Reshaping a nanobody's CDR3 against ribosomal protein L7ae

The target is 50S ribosomal protein L7ae from Bacillota: MNKVTNLIQLAYRAGKVAKGDSLLVSIQKSQAKLVLVSSLCGQNRMKKIQDKCTYYNVPYIVVEPSVLDDVSYKKMSAIAIVDSGFAKAIIEKMKG

The starting binder is a 124-residue nanobody: QVQLQESGGGLVQAGDSLRLSCAASGRTSSLNQMGWFRQAPGKEREFVAGIQLSDGSTHYADFVKGRFTISRDNVKNTVYLQMNSLKPEDTAVYYCAATKLRVPNPSVELYQYWGQGTQVTVSS

Here is the predicted structure of the unmutated complex.
Amino acid sequence: MNKVTNLIQLAYRAGKVAKGDSLLVSIQKSQAKLVLVSSLCGQNRMKKIQDKCTYYNVPYIVVEPSVLDDVSYKKMSAIAIVDSGFAKAIIEKMKG
Amino acid sequence: QVQLQESGGGLVQAGDSLRLSCAASGRTSSLNQMGWFRQAPGKEREFVAGIQLSDGSTHYADFVKGRFTISRDNVKNTVYLQMNSLKPEDTAVYYCAATKLRVPNPSVELYQYWGQGTQVTVSS
Repeated sequence: MNKVTNLIQLAYRAGKVAKGDSLLVSIQKSQAKLVLVSSLCGQNRMKKIQDKCTYYNVPYIVVEPSVLDDVSYKKMSAIAIVDSGFAKAIIEKMKG
Repeated sequence: QVQLQESGGGLVQAGDSLRLSCAASGRTSSLNQMGWFRQAPGKEREFVAGIQLSDGSTHYADFVKGRFTISRDNVKNTVYLQMNSLKPEDTAVYYCAATKLRVPNPSVELYQYWGQGTQVTVSS
């Protein structure tokens, strides 16, 4: 829902979102506290991210593309939230 | 809104099999994933196996190594954990869990509903 995207937008503006090449590094360095992947993410990329999240015990949720589309002007198929407070808030909002 | 009830636990010998069942009731149509976790004394609750309710796809923790199989009966809203070749290390309370979230590598904090747990004890 829009409230989830708003929390992600706040995390993004606070510099607490890892994306692109830095996403996998954030998982490996234990910085990532939650990973969100669009359901439209390519299967190879999705599997790579999923394997890393499993190995490093990072929570990982597949979301509808609309959750990520409005976070920034750049299209993002996957992001990591690198702040435990934002990650917890996002998880709780998604649970409803 | 969703209640989960486990059954099938007990005391068995190493090498034996057990089948755990988890019946879901209430507002089950919103659920996307069900699974099994376990917790041994002094340890944190850990993921065992999960099944996506939309397409039946399954995911297993590495320690399972083909010994356990998760399955479901959509008519009865029931999932099963068939546990073969049990080892003393499998001794734990086994919990059924469910969530509306799409969690292909499920973590404890992503599950919304939990059963009371069923004890599995494997003697050497």

The site centers on a target strand, Tyr60 to Val62, with Pro59 just before it. Nearby helices supply Gln50 and Thr54 in one part of the site and Ile91, Met94 and Lys95 in another. The nanobody reaches this surface through CDR3. Numbering runs sequentially along each chain, without an antibody scheme. All structures here are computed, and every call on binding is a prediction from a modeled interface, not a measurement.

1. Compared with the starting design, our current lead, the binder carrying Leu110→Ile shows a large predicted loss of affinity. Leu110 packs against the target's Pro59, Ile61 and Ile91, whereas the Ile version cannot be placed reliably. Both residues are hydrophobic and equal in size, so shape is the likely issue: Ile branches right beside the backbone.

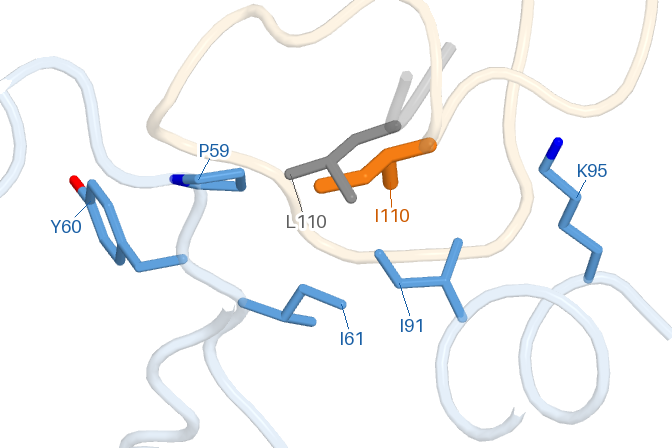
Leu110→Ile near the target's Pro59, Ile61 and Ile91, with the old side chain gray, the new one orange and target residues blue. Only one of the repeated predictions is pictured each time, with dashes for its possible hydrogen bonds; the text counts only contacts that most of the models share.

2. Ser107→Pro has an unfavorable predicted effect on binding. Ser107 only grazes the target's Pro59, yet replacing it leaves the docking uncertain. Proline restricts the backbone and may bend the loop awkwardly, though so faint a contact explains little.

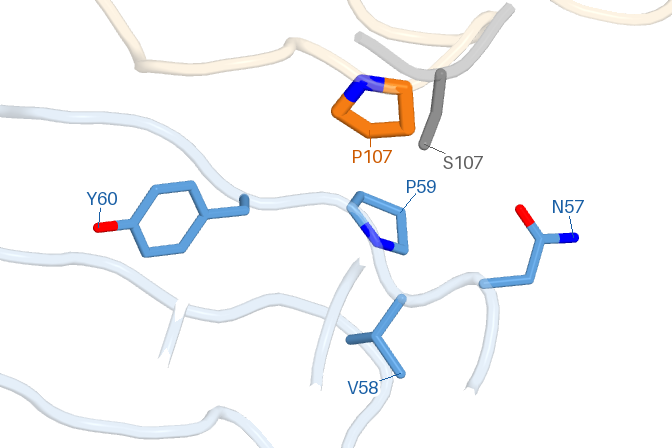
Ser107→Pro, laid onto the earlier design's pose, beside the target's Asn57, Val58, Pro59 and Tyr60.

3. For Lys100→Arg + Leu101→Asp + Val103→Ile + Leu110→Ile, the computed call is strongly unfavorable. In the lead, Lys100 touches the target's Lys95, Leu101 rests on Ile61 and Met94, and Val103 skims the strand. No dependable complex emerges afterward. Ile110 already fares badly alone, and Asp101 brings charge to a greasy patch, but the four effects cannot be separated.

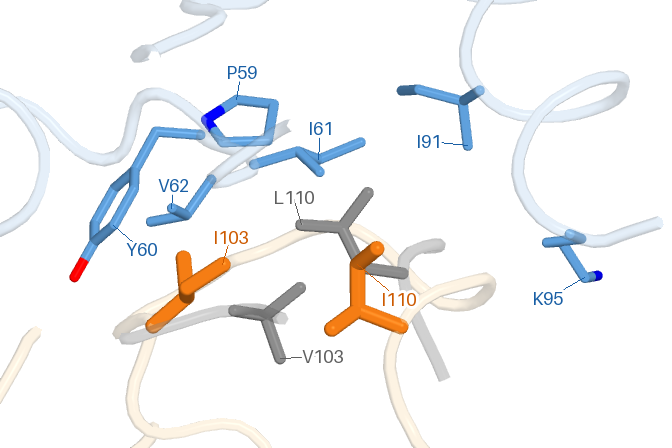
Leu110→Ile and Val103→Ile with the target's Pro59 to Val62, Ile91 and Lys95.

4. With Leu101→Ile, the binder is predicted to hold the target far more loosely. Leu101 lies against the target's Ile61 and Met94, and its isomer yields no trustworthy arrangement. As at position 110, hydrophobicity alone seems insufficient, and leucine's branch farther from the backbone may be what fits.

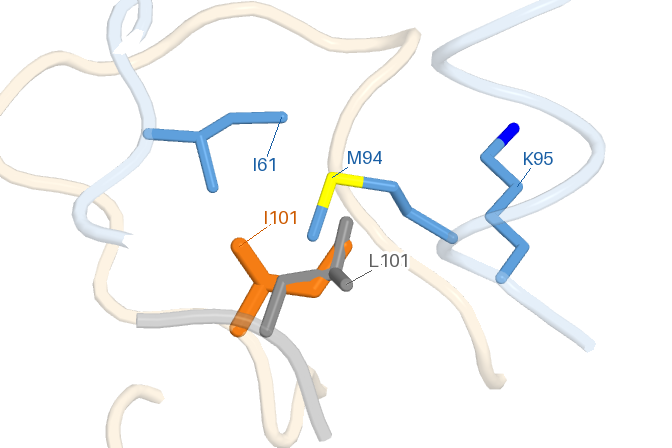
Leu101→Ile next to the target's Ile61, Met94 and Lys95.

5. Relative to the current lead, the binder carrying Glu109→Ile shows a predicted gain in affinity. Glu109 packs on the target's Pro59 and hydrogen-bonds through its backbone to Lys95. Ile keeps both interactions and also reaches Ile91, plausibly extending the nonpolar contact beside the binder's Leu110. This design becomes the lead.

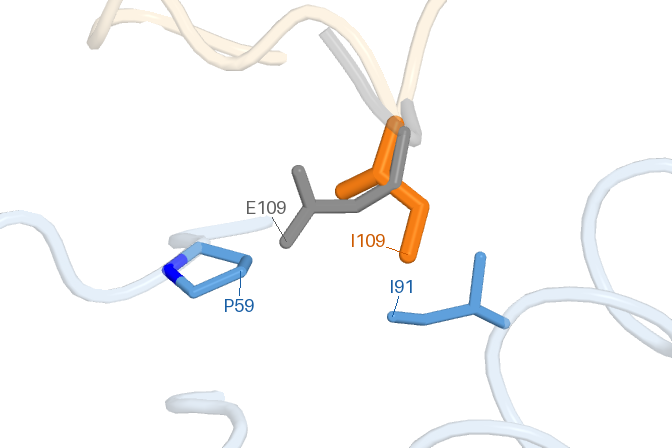
Glu109→Ile with the target's Pro59 and Ile91.

6. The predicted effect of Pro104→Ala is favorable. Pro104 packs against the target's Gln50, Tyr60 and Val62. Ala stays on Tyr60, pairs backbone to backbone with it, and makes a backbone hydrogen bond to Gln50. The binder's neighboring Asn105 also gains backbone pairing with Tyr60, along with packing and a hydrogen bond at Cys53. Removing the proline ring frees an amide NH and probably lets the loop settle along the strand. The lead now carries Ile109 and Ala104.

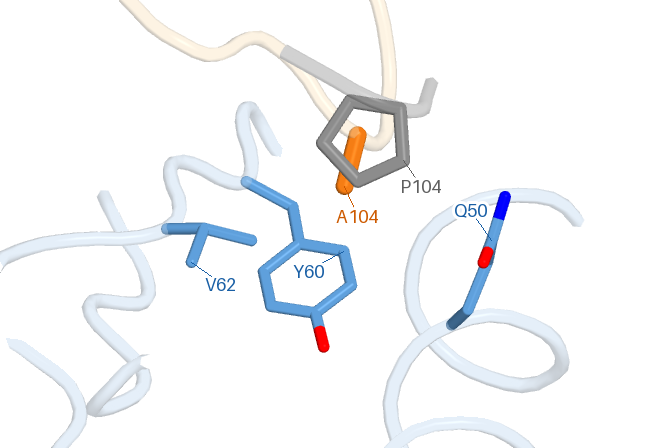
Pro104→Ala among the target's Gln50, Tyr60 and Val62.

7. Leu101→Trp + Arg102→Leu + Ala104→Glu + Asn105→Phe gets a strongly unfavorable computed call. These replacements cover most of the segment that follows the target strand, including Arg102, which pairs with the target's Val62, and Asn105, which hydrogen-bonds to Thr54 and nearby backbone. The model finds no convincing fit. Added bulk and the loss of Asn's amide are both plausible causes, neither tested alone here.

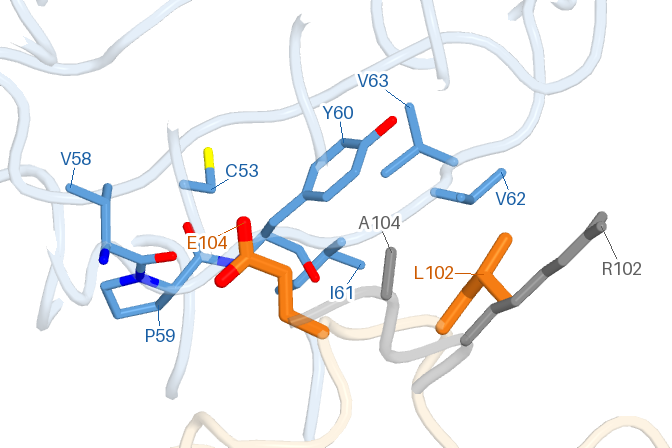
Arg102→Leu and Ala104→Glu, overlaid on the earlier design's pose, with the target's Cys53 and Val58 to Val63.

8. With Ala104→Trp, the binder is expected to bind more loosely. Trp packs on the target's Gln50 and Tyr60 but gives up Ala's backbone hydrogen bonds to them. The binder's Asn105 shifts too, losing Cys53 and its bond to Thr54 while picking up contacts with Pro59 and the Tyr60 backbone. The large ring probably pushes the loop out of its close fit.

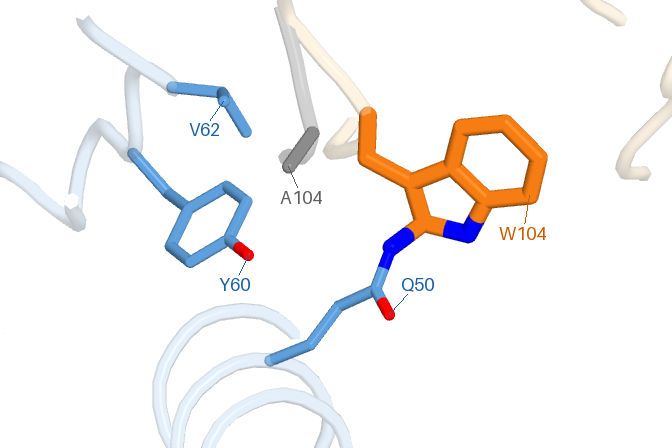
Ala104→Trp against the target's Gln50, Tyr60 and Val62.

9. Against the current lead, the binder carrying Ile109→Glu shows a large predicted drop in affinity. Restoring Glu keeps the backbone bond to the target's Lys95 but removes the packing on Ile91, and the binder's Asn105 loses its bond to Thr54. This agrees with design 5: in this version of the loop, Ile's nonpolar contact appears valuable.

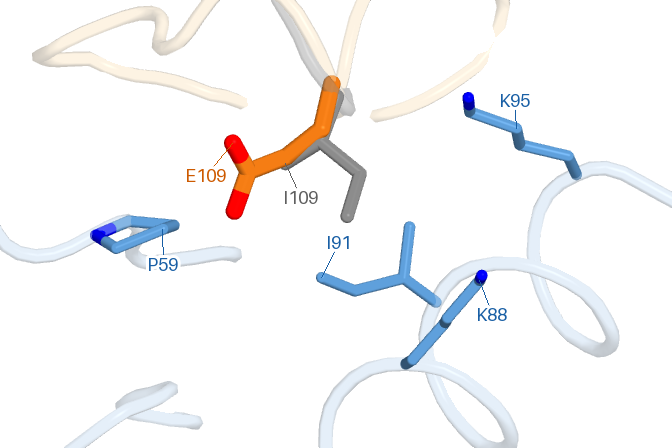
Ile109→Glu near the target's Pro59, Lys88, Ile91 and Lys95.

10. Leu101→Lys has a strongly unfavorable predicted effect. Leucine's contacts with the target's Ile61 and Met94 give way to a complex too uncertain to interpret. A flexible, charged side chain is presumably a poor partner for those nonpolar residues, especially with the target's own lysines nearby.

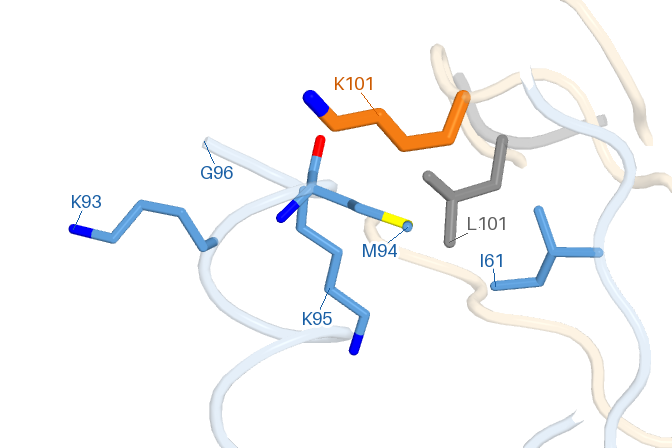
Leu101→Lys, superimposed on the earlier design's pose, with the target's Ile61 and Lys93 to Gly96.

11. For Lys100→Glu, the computed call is unfavorable. Lys100 packs on the target's Lys95, while Glu makes no lasting contact, so the opposite charges form no stable salt bridge. Farther along the binder, Asn105 loses Cys53 and its Thr54 bond, although it gains a bond to the Tyr60 backbone and Ala104 gains packing on Gln50. The loop seems to shift, but the contacts do not single out a cause.

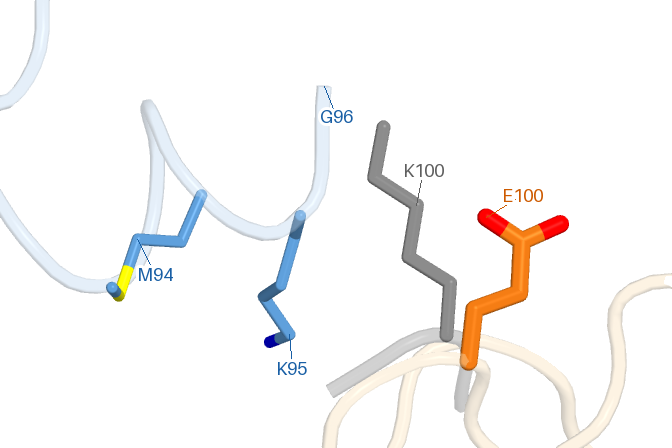
Lys100→Glu beside the target's Met94, Lys95 and Gly96.

12. With Leu101→Ala + Ala104→Arg + Asn105→Ser + Tyr111→His, predicted binding is far looser, and the binder's placement is unresolved. Ala shortens the side chain that meets the target's Ile61 and Met94, Arg adds bulk by Tyr60, and Ser has less reach than Asn toward Thr54. Tyr111 only brushes Lys95 to begin with. Any of the four could contribute.

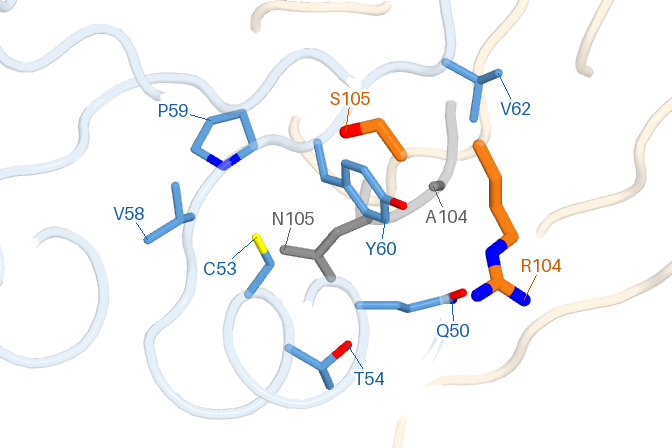
Asn105→Ser and Ala104→Arg, laid over the earlier design's pose, with the target's Gln50, Cys53, Thr54 and Tyr60.

13. Compared with the current lead, the binder carrying Gln33→His + Lys100→Arg + Val103→Ile + Ser107→Pro shows a large predicted loss of affinity. Position 33, in CDR1, has no steady target contact either way. Arg100 lets go of the target's Lys95, Ile103 grazes Tyr60 and Ile61, and Pro107 packs on Pro59 as Ser does in this lead. Meanwhile, the binder's Ala104 loses its backbone bonds to Gln50 and Tyr60, and Asn105 its packing on Cys53. Pro107 is a suspect given design 2, but is not isolated here.

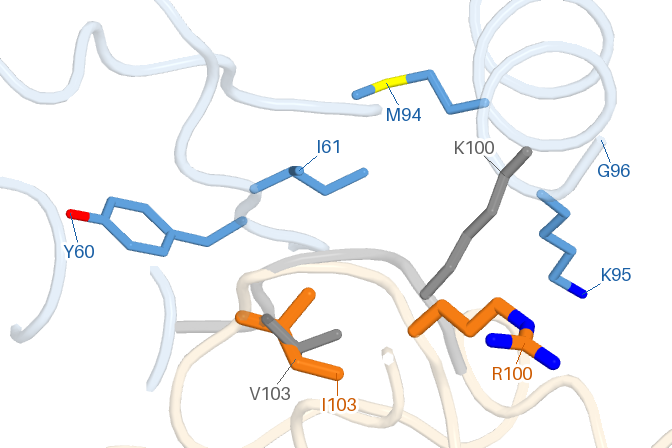
Lys100→Arg and Val103→Ile with the target's Tyr60, Ile61, Met94 and Lys95.

14. The predicted effect of Leu101→Asp + Arg102→Lys + Val103→Gly + Asn105→Tyr is strongly unfavorable. The lead's contacts with the target's Ile61, Met94, Val62 and Thr54 all involve these positions, and the variant has no well-defined binding mode. Charge at 101, a floppier backbone at 103 and a ring at 105 could each matter.

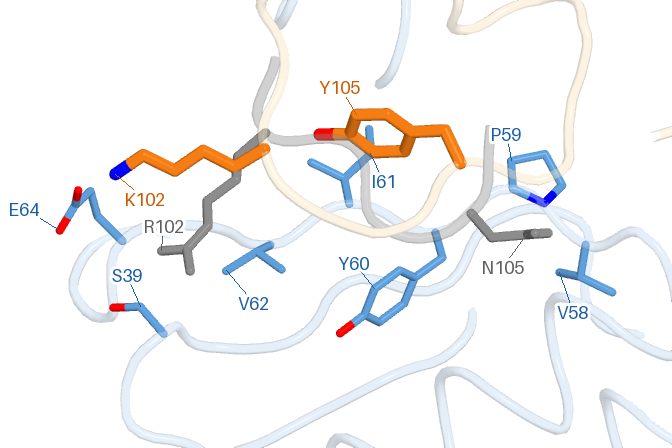
Asn105→Tyr and Arg102→Lys along the target's Val58 to Val62, with Ser39 and Glu64.

15. For Arg102→Lys alone, the computed call is strongly unfavorable. Both residues pair backbone to backbone with the target's Val62 and pack against it, so the contacts do not explain the drop. Arginine's broad guanidinium group might suit the area near Ser39 and Glu64, but that is a guess.

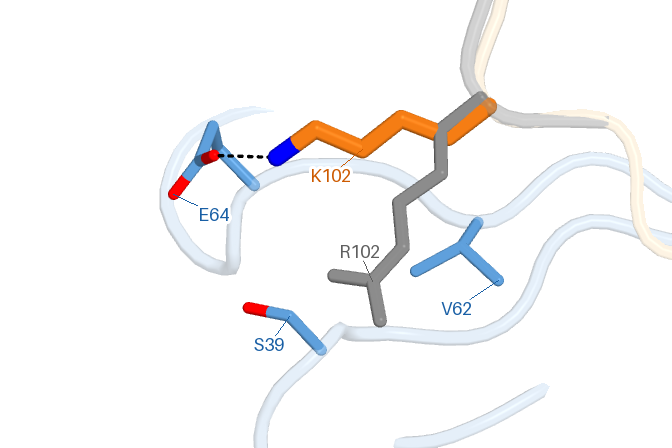
Arg102→Lys near the target's Ser39, Val62 and Glu64.

16. With Leu101→Thr, the binder is expected to bind much more weakly, and the model cannot settle on a position for it. Thr is shorter, more polar and branched beside the backbone, so it probably cannot cover the target's Ile61 and Met94 as Leu does.

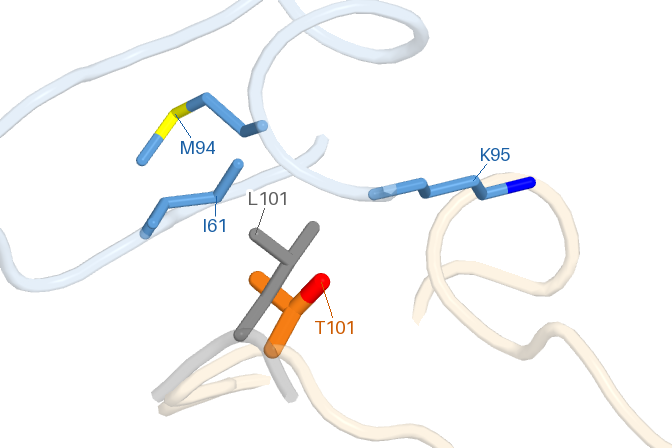
Leu101→Thr facing the target's Ile61, Met94 and Lys95.

17. Relative to the current lead, the binder carrying Lys100→Arg + Val103→Ile + Ile109→Glu + Tyr111→Leu shows a predicted gain in affinity. Leu111 makes a backbone hydrogen bond to the target's Lys95, which Tyr only brushes. Arg100 has no steady contact, Ile103 lightly touches Tyr60 and Ile61, and Glu109 keeps its Lys95 bond but leaves Ile91. The binder's Ala104 trades its Gln50 bond for packing, and Asn105 leaves Cys53 and packs on Thr54. Glu109 fares badly alone, and Arg100 and Ile103 appear in earlier losing combinations, so context evidently matters. Leu111 is a tempting explanation, but it is never tested by itself. All four replacements are kept.

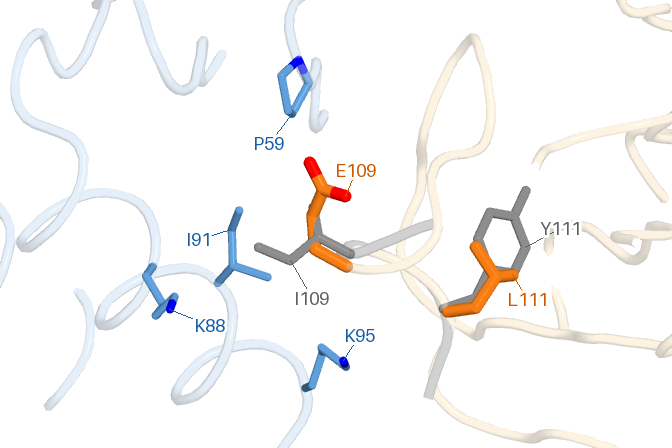
Ile109→Glu and Tyr111→Leu with the target's Pro59, Lys88, Ile91 and Lys95.

Design 17 is the best overall, with far better predicted binding than the start and a moderately confident modeled interface. Its net changes are Lys100→Arg + Val103→Ile + Pro104→Ala + Tyr111→Leu, with position 109 back at its original Glu.

The final sequence is: QVQLQESGGGLVQAGDSLRLSCAASGRTSSLNQMGWFRQAPGKEREFVAGIQLSDGSTHYADFVKGRFTISRDNVKNTVYLQMNSLKPEDTAVYYCAATRLRIANPSVELLQYWGQGTQVTVSS

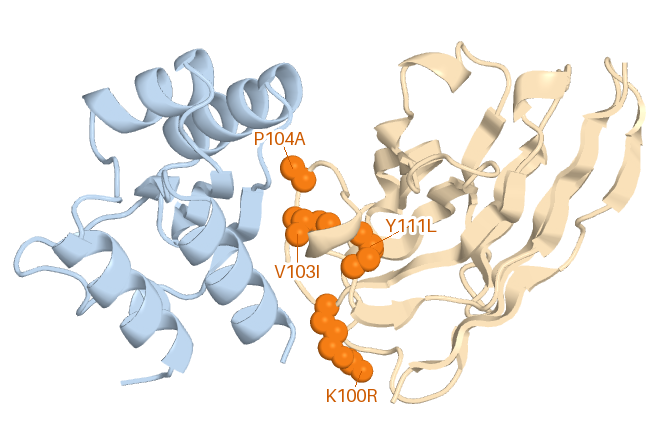
The whole final complex, with the target pale blue, the binder pale orange and side chains that differ from the start as orange spheres.

So what does this target want? The predictions favor a CDR3 that follows the Tyr60 to Val62 strand and covers the adjoining hydrophobic surface. On the binder, they favor Leu101 against the target's Met94 and Leu110 against Pro59, Ile61 and Ile91, with even Ile a poor substitute at either. They prefer Arg to Lys at 102, beside Val62, and small Ala to Pro or Trp at 104, beside Gln50 and Tyr60. Asn105 near Thr54 looks worth keeping, though it is only ever replaced in combinations.

The target's Lys95 is held by hydrogen bonds involving the binder's Glu109, Leu111 and Gln112. At 109, Ile is favored as a single replacement, while Glu works alongside Arg100, Ile103 and Leu111. The predictions argue against charged or polar residues at 101, bulk at 104, Glu at 100 and Pro at 107, and against assuming that a conservative replacement is a safe one.